Biochemist: The target is an AfaD family invasin from the Enterobacter cloacae complex, possibly just one domain of it: MRPQKNGIINKDAVLGEGYVVYHNPHTGFQIWSDAVKTTDQPHRYELVGKSGSSNKLRIRLGGQDWHQDQENGKGILLMSGDDVVKFILYSDGEQTAISDEYPVQIHGVVLLP

The starting design is a 94-residue minibinder: QKKKIFISAKYPLIIDKDNKIKYGFGGGYEAEEKDKNGNIKKKKPVILAFSASKKLKEKIKKLVKKAKELSEEEFKKELKKLKKEAEKELEKLQ

The two are predicted to dock like this:
């Protein structure tokens, strides 16, 4: 029997905050990851830790006014001309995670008129 | 029909022994905007920055707020400083 490891990460815990910034005219932004999707939803992923393939961390892209890209399955979209927009990386549900580094690749695009 | 400007960055998302999440990283990309004749009108950075650190989050917010006023060279310099600071915070998680 293995001993109990690491504490619980709460549902929707904020793992980090990000920004996409563009100062010329534009119509919106889109962000996504290449990580393995955990569902058929385009913004929920599973990361693999560097120390072992059994180390997993579920994440979800989100933030105010962002919407899922249901048509193309590529993360989240924000239709806005604002120069600066914020996104949030959440824990995707309650989970236990082993202490490790979990690389996450985030891609973004600026949508132009 | 729609034009797009791409940026990508890889972020180390770290869960430490105390289950605290540390992450500080910024990426930048130069985007060229052209006029109707194809001439370069202006270069503006596209910034994709991410932080889980309270201290680095404050610094990213300040950099983002200033980005309009900075030259491309000044912005790259400030982003590089921020990246180095994030690396120092990552070392504390060892």
């Amino acid at each position: 029997m293995r001993p109990q490891k690491n504490g619980i990460i709460n549902k929707d815990a904020v793992l980090g905050e990000g920004y996409v910034v563009y100062h010329n005219p534009h119509t919106g932004f889109q962000i996504w990851s290449d990580a393995v999707k955990t569902t058929d939803q385009p913004h929920r992923y599973e990361l693999v830790g560097k120390s072992g393939s059994s180390n997993k961390l579920r994440i979800r892209l989100g933030g105010q006014d962002w919407h899922q890209d249901q048509e193309n399955g590529k993360g989240i979209l924000l239709m806005s001309g604002d120069d600066v927009v914020k996104f949030i990386l959440y824990s995707d549900g309650e989970q236990t995670a082993i202490s490790d580094e979990y690389p996450v690749q985030i891609h973004g695009v600026v949508l132009l008129p | 029909q729609k034009k797009k400007i791409f940026i990508s960055a890889k972020y180390p998302l770290i869960i430490d022994k105390d289950n605290k999440i540390k992450y500080g990283f910024g990426g930048g990309y130069e985007a060229e905007e052209k006029d109707k004749n194809g001439n370069i009108k202006k270069k503006k950075p596209v910034i994709l920055a991410f932080s889980a650190s309270k201290k680095l989050k404050e610094k990213i917010k300040k950099l983002v707020k200033k980005a309009k006023e900075l030259s491309e060279e000044e912005f790259k310099k400030e982003l590089k400083k921020l990246k180095k600071e994030a690396e120092k915070e990552l070392e504390k998680l060892q």

How does it sit?

Structural biologist: Every structure and outcome here comes from a prediction model, not from measurement. Binder strand 1 pairs through its backbone with the target strand running from D100 to L112, and binder strand 4 pairs with target E17 to V21. Side chains such as binder L13, L48 and F50 meet a largely hydrophobic surface, while binder helix 1 lies over target E17, Y19 and V21. This design is our first reference.

Biochemist: What does the binder mutation I21R do?

Structural biologist: It is predicted to be tolerated, with no real change. In a binder loop, I21 rests against target L15. Arginine finds no steady partner, but binder K22 now touches L15, which may compensate. The reference stays.

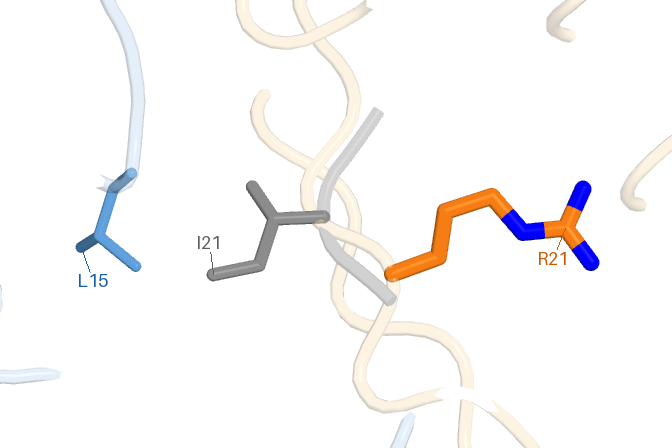
I21R beside target L15, with the old side chain gray, the new one orange and the target's residues blue. The close-ups each come from a single predicted structure, whose polar contacts are dashed; some don't hold up in repeat predictions, and the text doesn't count them.

Biochemist: And I47K with K57Q?

Structural biologist: The calculation strongly disfavors the pair. Binder I47, on strand 4, lies against target V21, and K57, on helix 1, forms a salt bridge with target E17. The variant cannot be placed reliably, so its contacts are unknown. A charge beside valine could be costly, though neither mutation is tested alone.

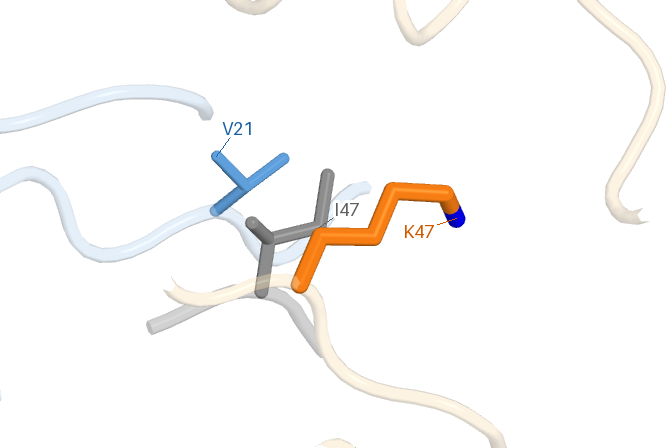
I47K with target V21.

Biochemist: What about L13F, I21K and K68E?

Structural biologist: That design is less likely to bind, by the model, and its position is uncertain. Binder L13, on strand 1, nestles among target L15, L57 and Y102, where a ring may not fit. K68E puts an acid where the helix had a salt bridge to target D83, and I21K charges a hydrophobic loop contact. Their effects cannot be separated.

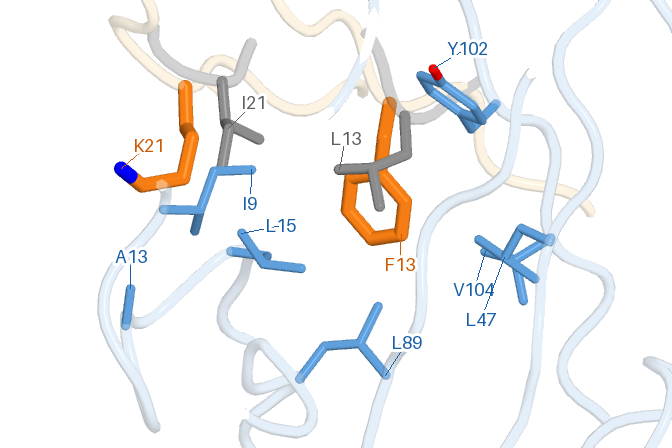
L13F and I21K with target residues including L15, L47 and Y102.

Biochemist: Suppose we combine A49L, F50R and K57R?

Structural biologist: Together they are predicted to be very damaging, and no dependable arrangement emerges. On strand 4, binder F50 covers target G16 to G18, F87 and L89, so arginine might bury a charge there. A49L also adds bulk where the backbone pairs with target Y19, while K57R keeps its charge.

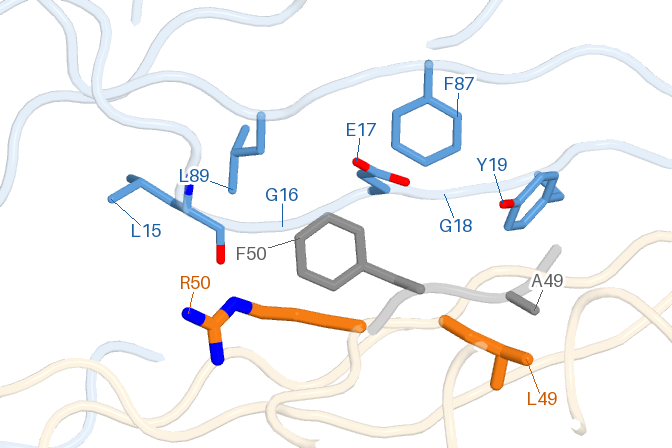
F50R and A49L, overlaid on the reference pose, with target G18, Y19, F87 and L89.

Biochemist: How does I5V fare?

Structural biologist: The calculation is essentially indifferent. On strand 1, binder I5 touches target Y22, V110 and L112. Valine reaches only V110 but retains the backbone hydrogen bonding to it, which may be enough. The reference is unchanged.

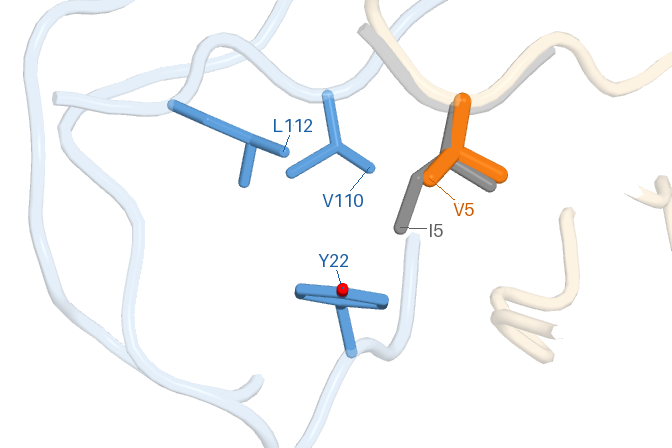
I5V with target Y22, V110 and L112.

Biochemist: And A49H alone?

Structural biologist: By the model, it is far less likely to bind. Binder A49 makes backbone hydrogen bonds with target Y19, and the histidine variant has no trustworthy placement. I infer that a bulky ring crowds the paired strands or the binder's own fold.

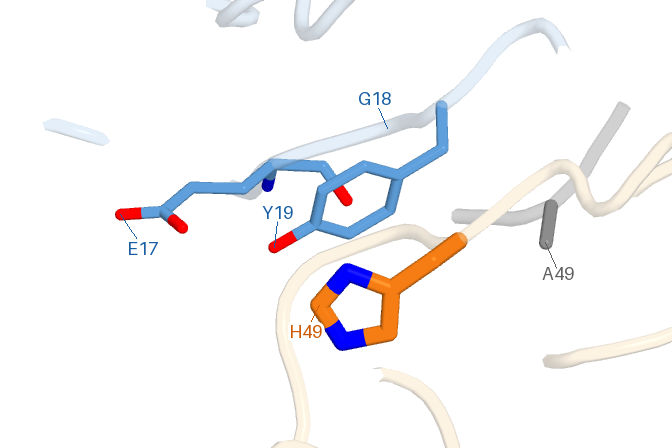
A49H, overlaid on the reference pose, with target E17, G18 and Y19.

Biochemist: What comes of S8G, I15Y and I47V?

Structural biologist: They are disfavored by the calculation, with the docking left unresolved. Glycine gives up binder S8's side-chain hydrogen bonding near target Q105 and H107 and may loosen strand 1. Tyrosine might crowd binder I15's place against target L57 and Y102, and valine offers target V21 less surface. Any could contribute.

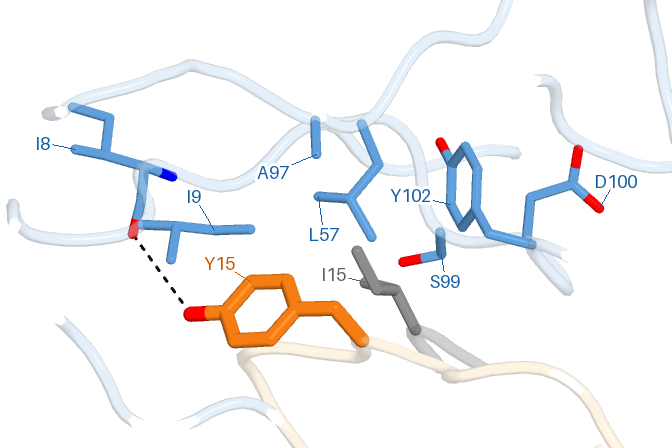
I15Y with target I9, L57, D100 and Y102.

Biochemist: And L13H, I15Q and I47Y?

Structural biologist: The predicted damage is large, and the model cannot settle on a complex. Binder L13 and I15 both lean on target L57 and Y102, so polar replacements plausibly spoil a shared hydrophobic patch. The larger ring beside target V21 may add to that.

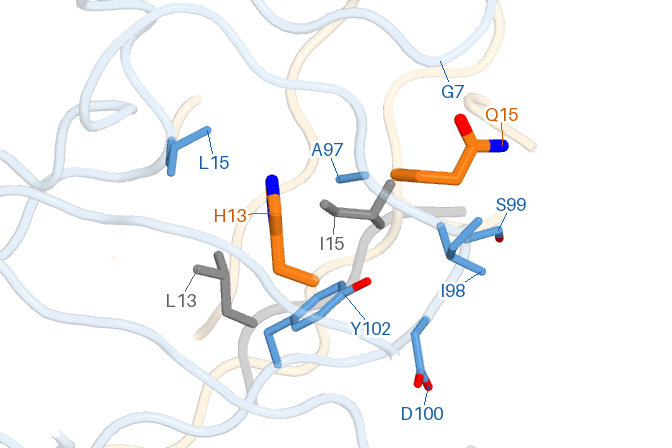
I15Q and L13H with target L15, D100 and Y102.

Biochemist: What if I21K accompanies F50R?

Structural biologist: This design is much less likely to bind, by the model, and has no reliable orientation. Both mutations charge hydrophobic contacts. Since arginine is tolerated at binder position 21 beside target L15, I suspect F50R, facing target F87 and L89, though it is not isolated.

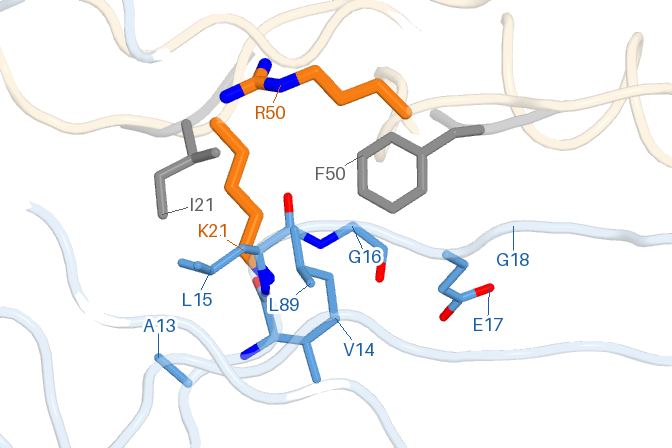
F50R and I21K, overlaid on the reference pose, with target L15, G18 and L89.

Biochemist: How about L13Y, V46F and I47V?

Structural biologist: The calculation weighs heavily against them and leaves the new contacts unclear. Rings replace binder L13, near target L15 and Y102, and binder V46, against target Y22 and V110. Crowding on both strands is plausible, alongside the trimmed contact with target V21.

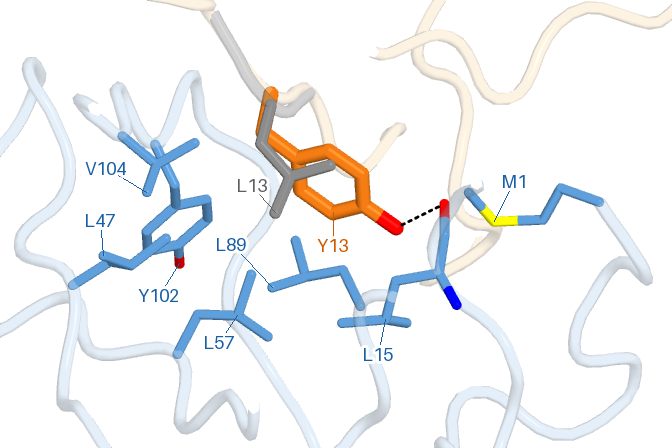
L13Y with target L15, L57, Y102 and V104.

Biochemist: And L13A, L48N and A67L?

Structural biologist: These are predicted to be severely damaging, with no convincing complex. Alanine could leave a cavity beside target L15 and L57. Asparagine puts a polar amide where binder L48 meets target F87 and I106, and A67L enlarges a helix residue next to target H23. The blame cannot be divided.

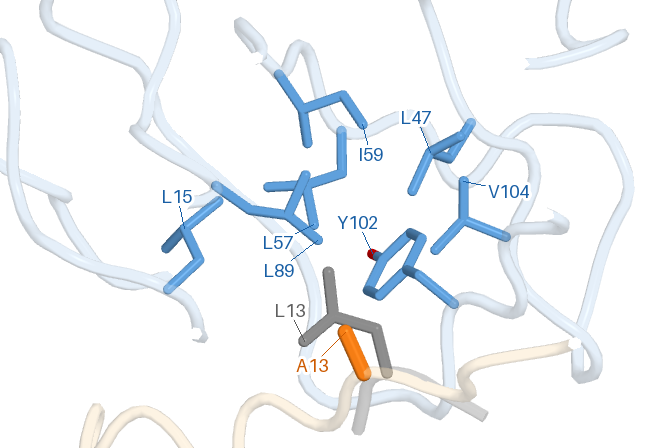
L13A with target L15, L57, Y102 and V104.

Biochemist: What about K10P, A49K and F50D?

Structural biologist: Binding becomes far less likely, by the model, and the placement is doubtful. Binder K10 lies along target P103 and Q105, where proline could distort strand 1. Lysine enlarges the small A49, and aspartate brings a charge to target F87 and L89. Each is a possible cause.

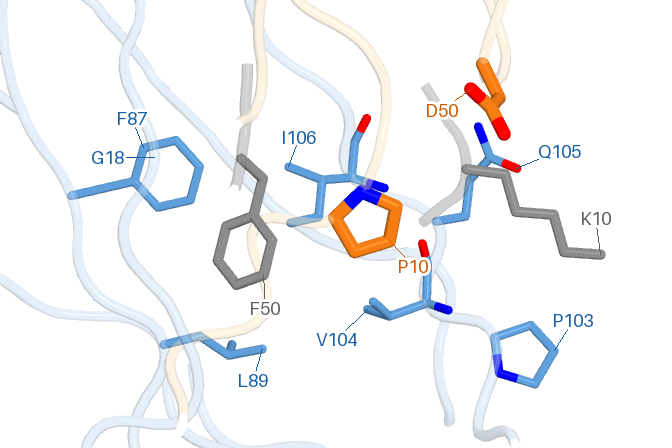
F50D and K10P, overlaid on the reference pose, with target F87, L89, P103 and Q105.

Biochemist: What does I21V do?

Structural biologist: It is predicted to be neutral. Valine still touches target L15, as isoleucine does. Given the arginine result, this loop position seems permissive. The starting design remains the reference.

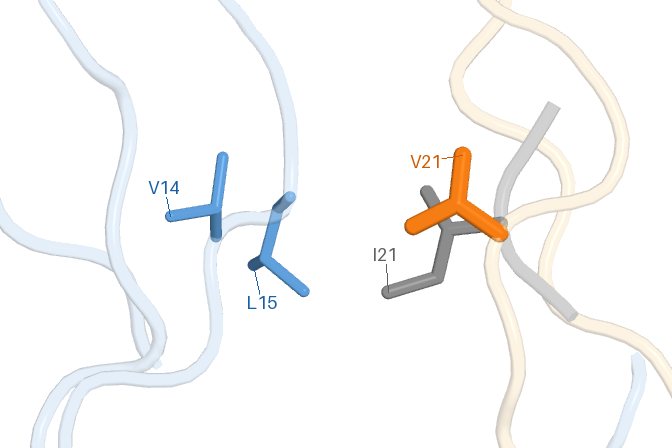
I21V with target V14 and L15.

Biochemist: And I47L with K57I?

Structural biologist: The calculation strongly favors this design, and it becomes the reference. Binder L47 keeps the backbone pairing and side-chain contact with target V21. Binder I57 still touches target E17 without the salt bridge, so that charge pair appears dispensable, and binder N19 gains contact with target T96. A better hydrophobic fit is possible, but these contacts do not explain so large a gain or show which mutation supplies it.

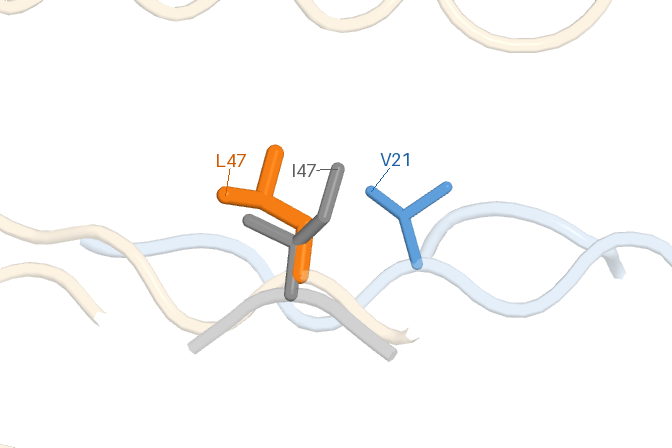
I47L with target V21.

Biochemist: On that reference, what about K3H and P45L?

Structural biologist: They are predicted to be damaging. Binder K3 lies against target L112 and pairs with its backbone, whereas histidine only grazes target V110 and L111. Binder position 45 just brushes target V21 and Y22 either way. The end of strand 1 may be fraying, though P45L could affect the fold.

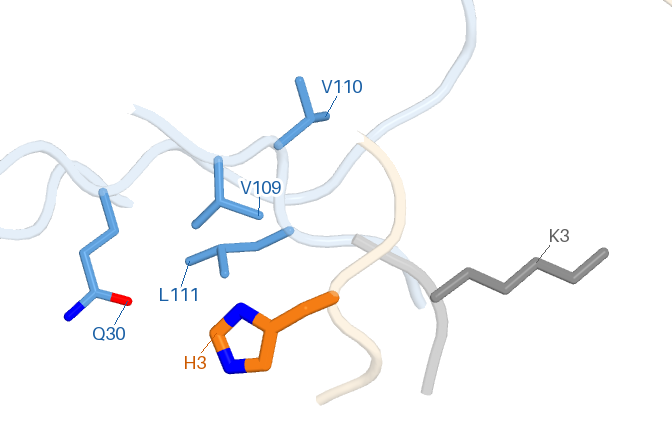
K3H, with the earlier binder overlaid on the new pose, near target V109, V110 and L111.

Biochemist: And I5G with L47N?

Structural biologist: That pair is heavily disfavored by the calculation, which finds no clear way to seat it. Glycine removes the side chain that meets target V110, and asparagine puts a polar group against target V21. Both pairing strands probably suffer.

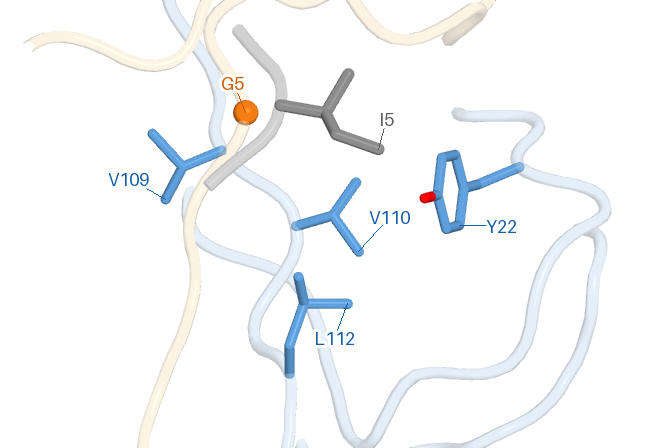
I5G with target Y22, V110 and L112.

Biochemist: What happens with F50I?

Structural biologist: It is more likely to bind, by the model, and becomes the new reference. Isoleucine keeps phenylalanine's current contacts with target E17, G18 and F87 and adds target G16. Binder Y11 also reaches that glycine, although binder L13 loses touch with target L57. A compact, branched hydrophobe suits a strand and may fit this surface more closely.

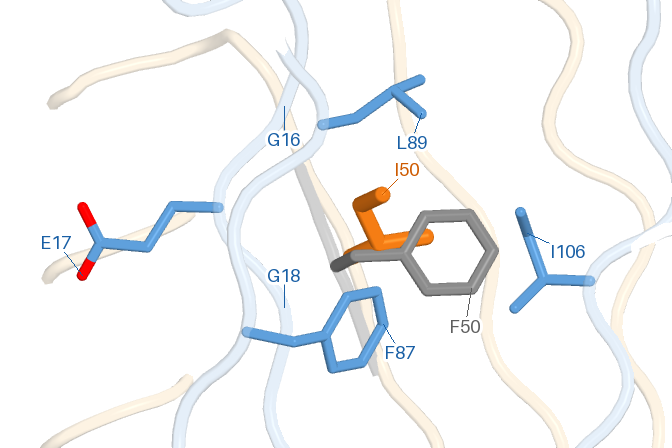
F50I with target G16, E17, G18 and F87.

Biochemist: How about P45F, I50R and K68Q?

Structural biologist: The model makes this design much less likely to bind and cannot position it with confidence. Arginine again replaces a hydrophobe facing target F87, making it my main suspect. But P45F adds bulk near target V21 and Y22, and K68Q removes the salt bridge to target D83.

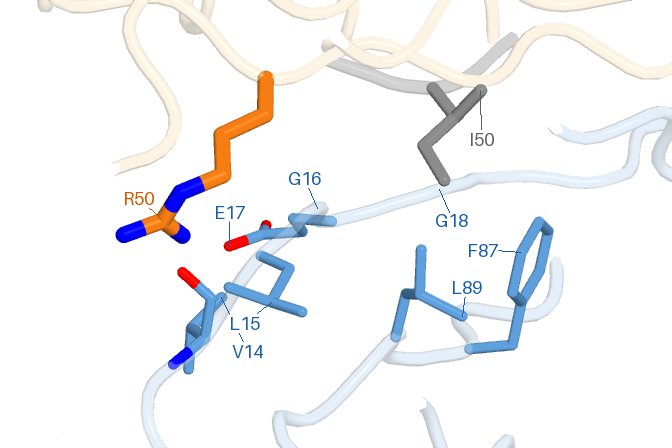
I50R, overlaid on the reference pose, with target G16, G18, F87 and L89.

Biochemist: And K3R, A52N and V64A?

Structural biologist: The combination is predicted to be advantageous and is carried forward. Binder R3 preserves the pairing and contact with target L112. In a loop, binder N52 only skims target L15 and G16, as alanine did, and binder A64 still meets target V21 and V84. Elsewhere, binder K10 regains target P103 and binder L13 regains target L57, while binder S8 loses some hydrogen bonding. A subtle reseating may help, but no single mutation earns the credit.

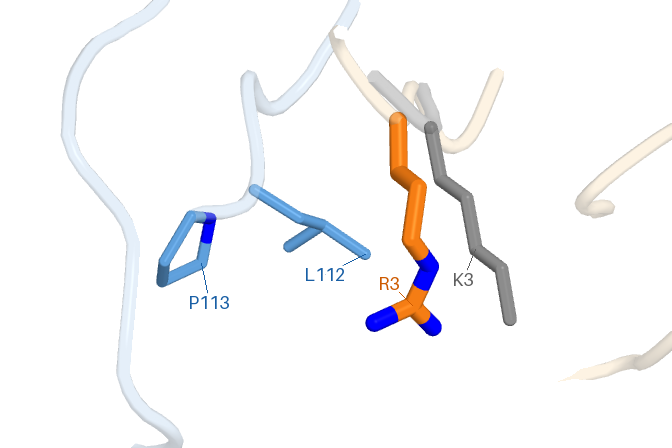
K3R with target L112 and P113.

Biochemist: Which design is best overall?

Structural biologist: That last one, carrying K3R, I47L, F50I, A52N, K57I and V64A. The calculation favors it greatly over the start and is confident of its interface: QKRKIFISAKYPLIIDKDNKIKYGFGGGYEAEEKDKNGNIKKKKPVLLAISNSKKLIEKIKKLAKKAKELSEEEFKKELKKLKKEAEKELEKLQ

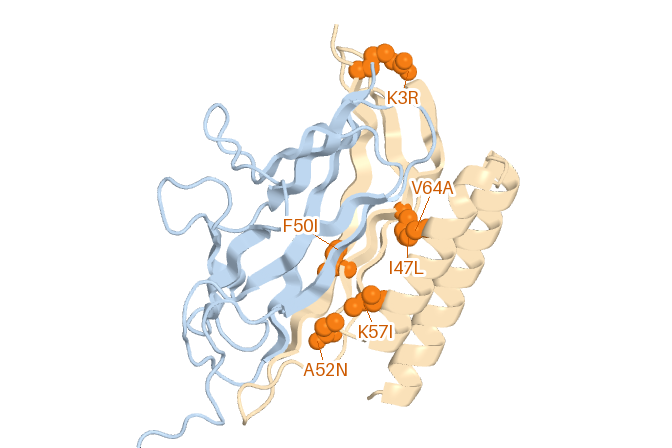
The final complex, with the target pale blue, the binder pale orange and side chains that differ from the start as orange spheres.

Biochemist: So what does this target want from a binder?

Structural biologist: The predictions favor two intact pairing strands, binder residues 3 to 15 along target D100 to L112 and binder residues 47 to 51 along target E17 to V21. They favor aliphatic side chains on both: isoleucine or valine at binder position 5, L13 and I15 toward target L57, L47 against target V21, and L48 and I50 toward target F87 and I106. Binder position 49 seems to need a small residue, and position 3 a long one, lysine or arginine. Position 21 is forgiving, and position 57 accepts isoleucine in place of a salt bridge.

The predictions argue against charged or polar residues at binder positions 13, 15, 47, 48 and 50, rings at 13, and glycine or proline within strand 1, although those warnings rest on combined mutations. The one isolated warning is histidine at position 49.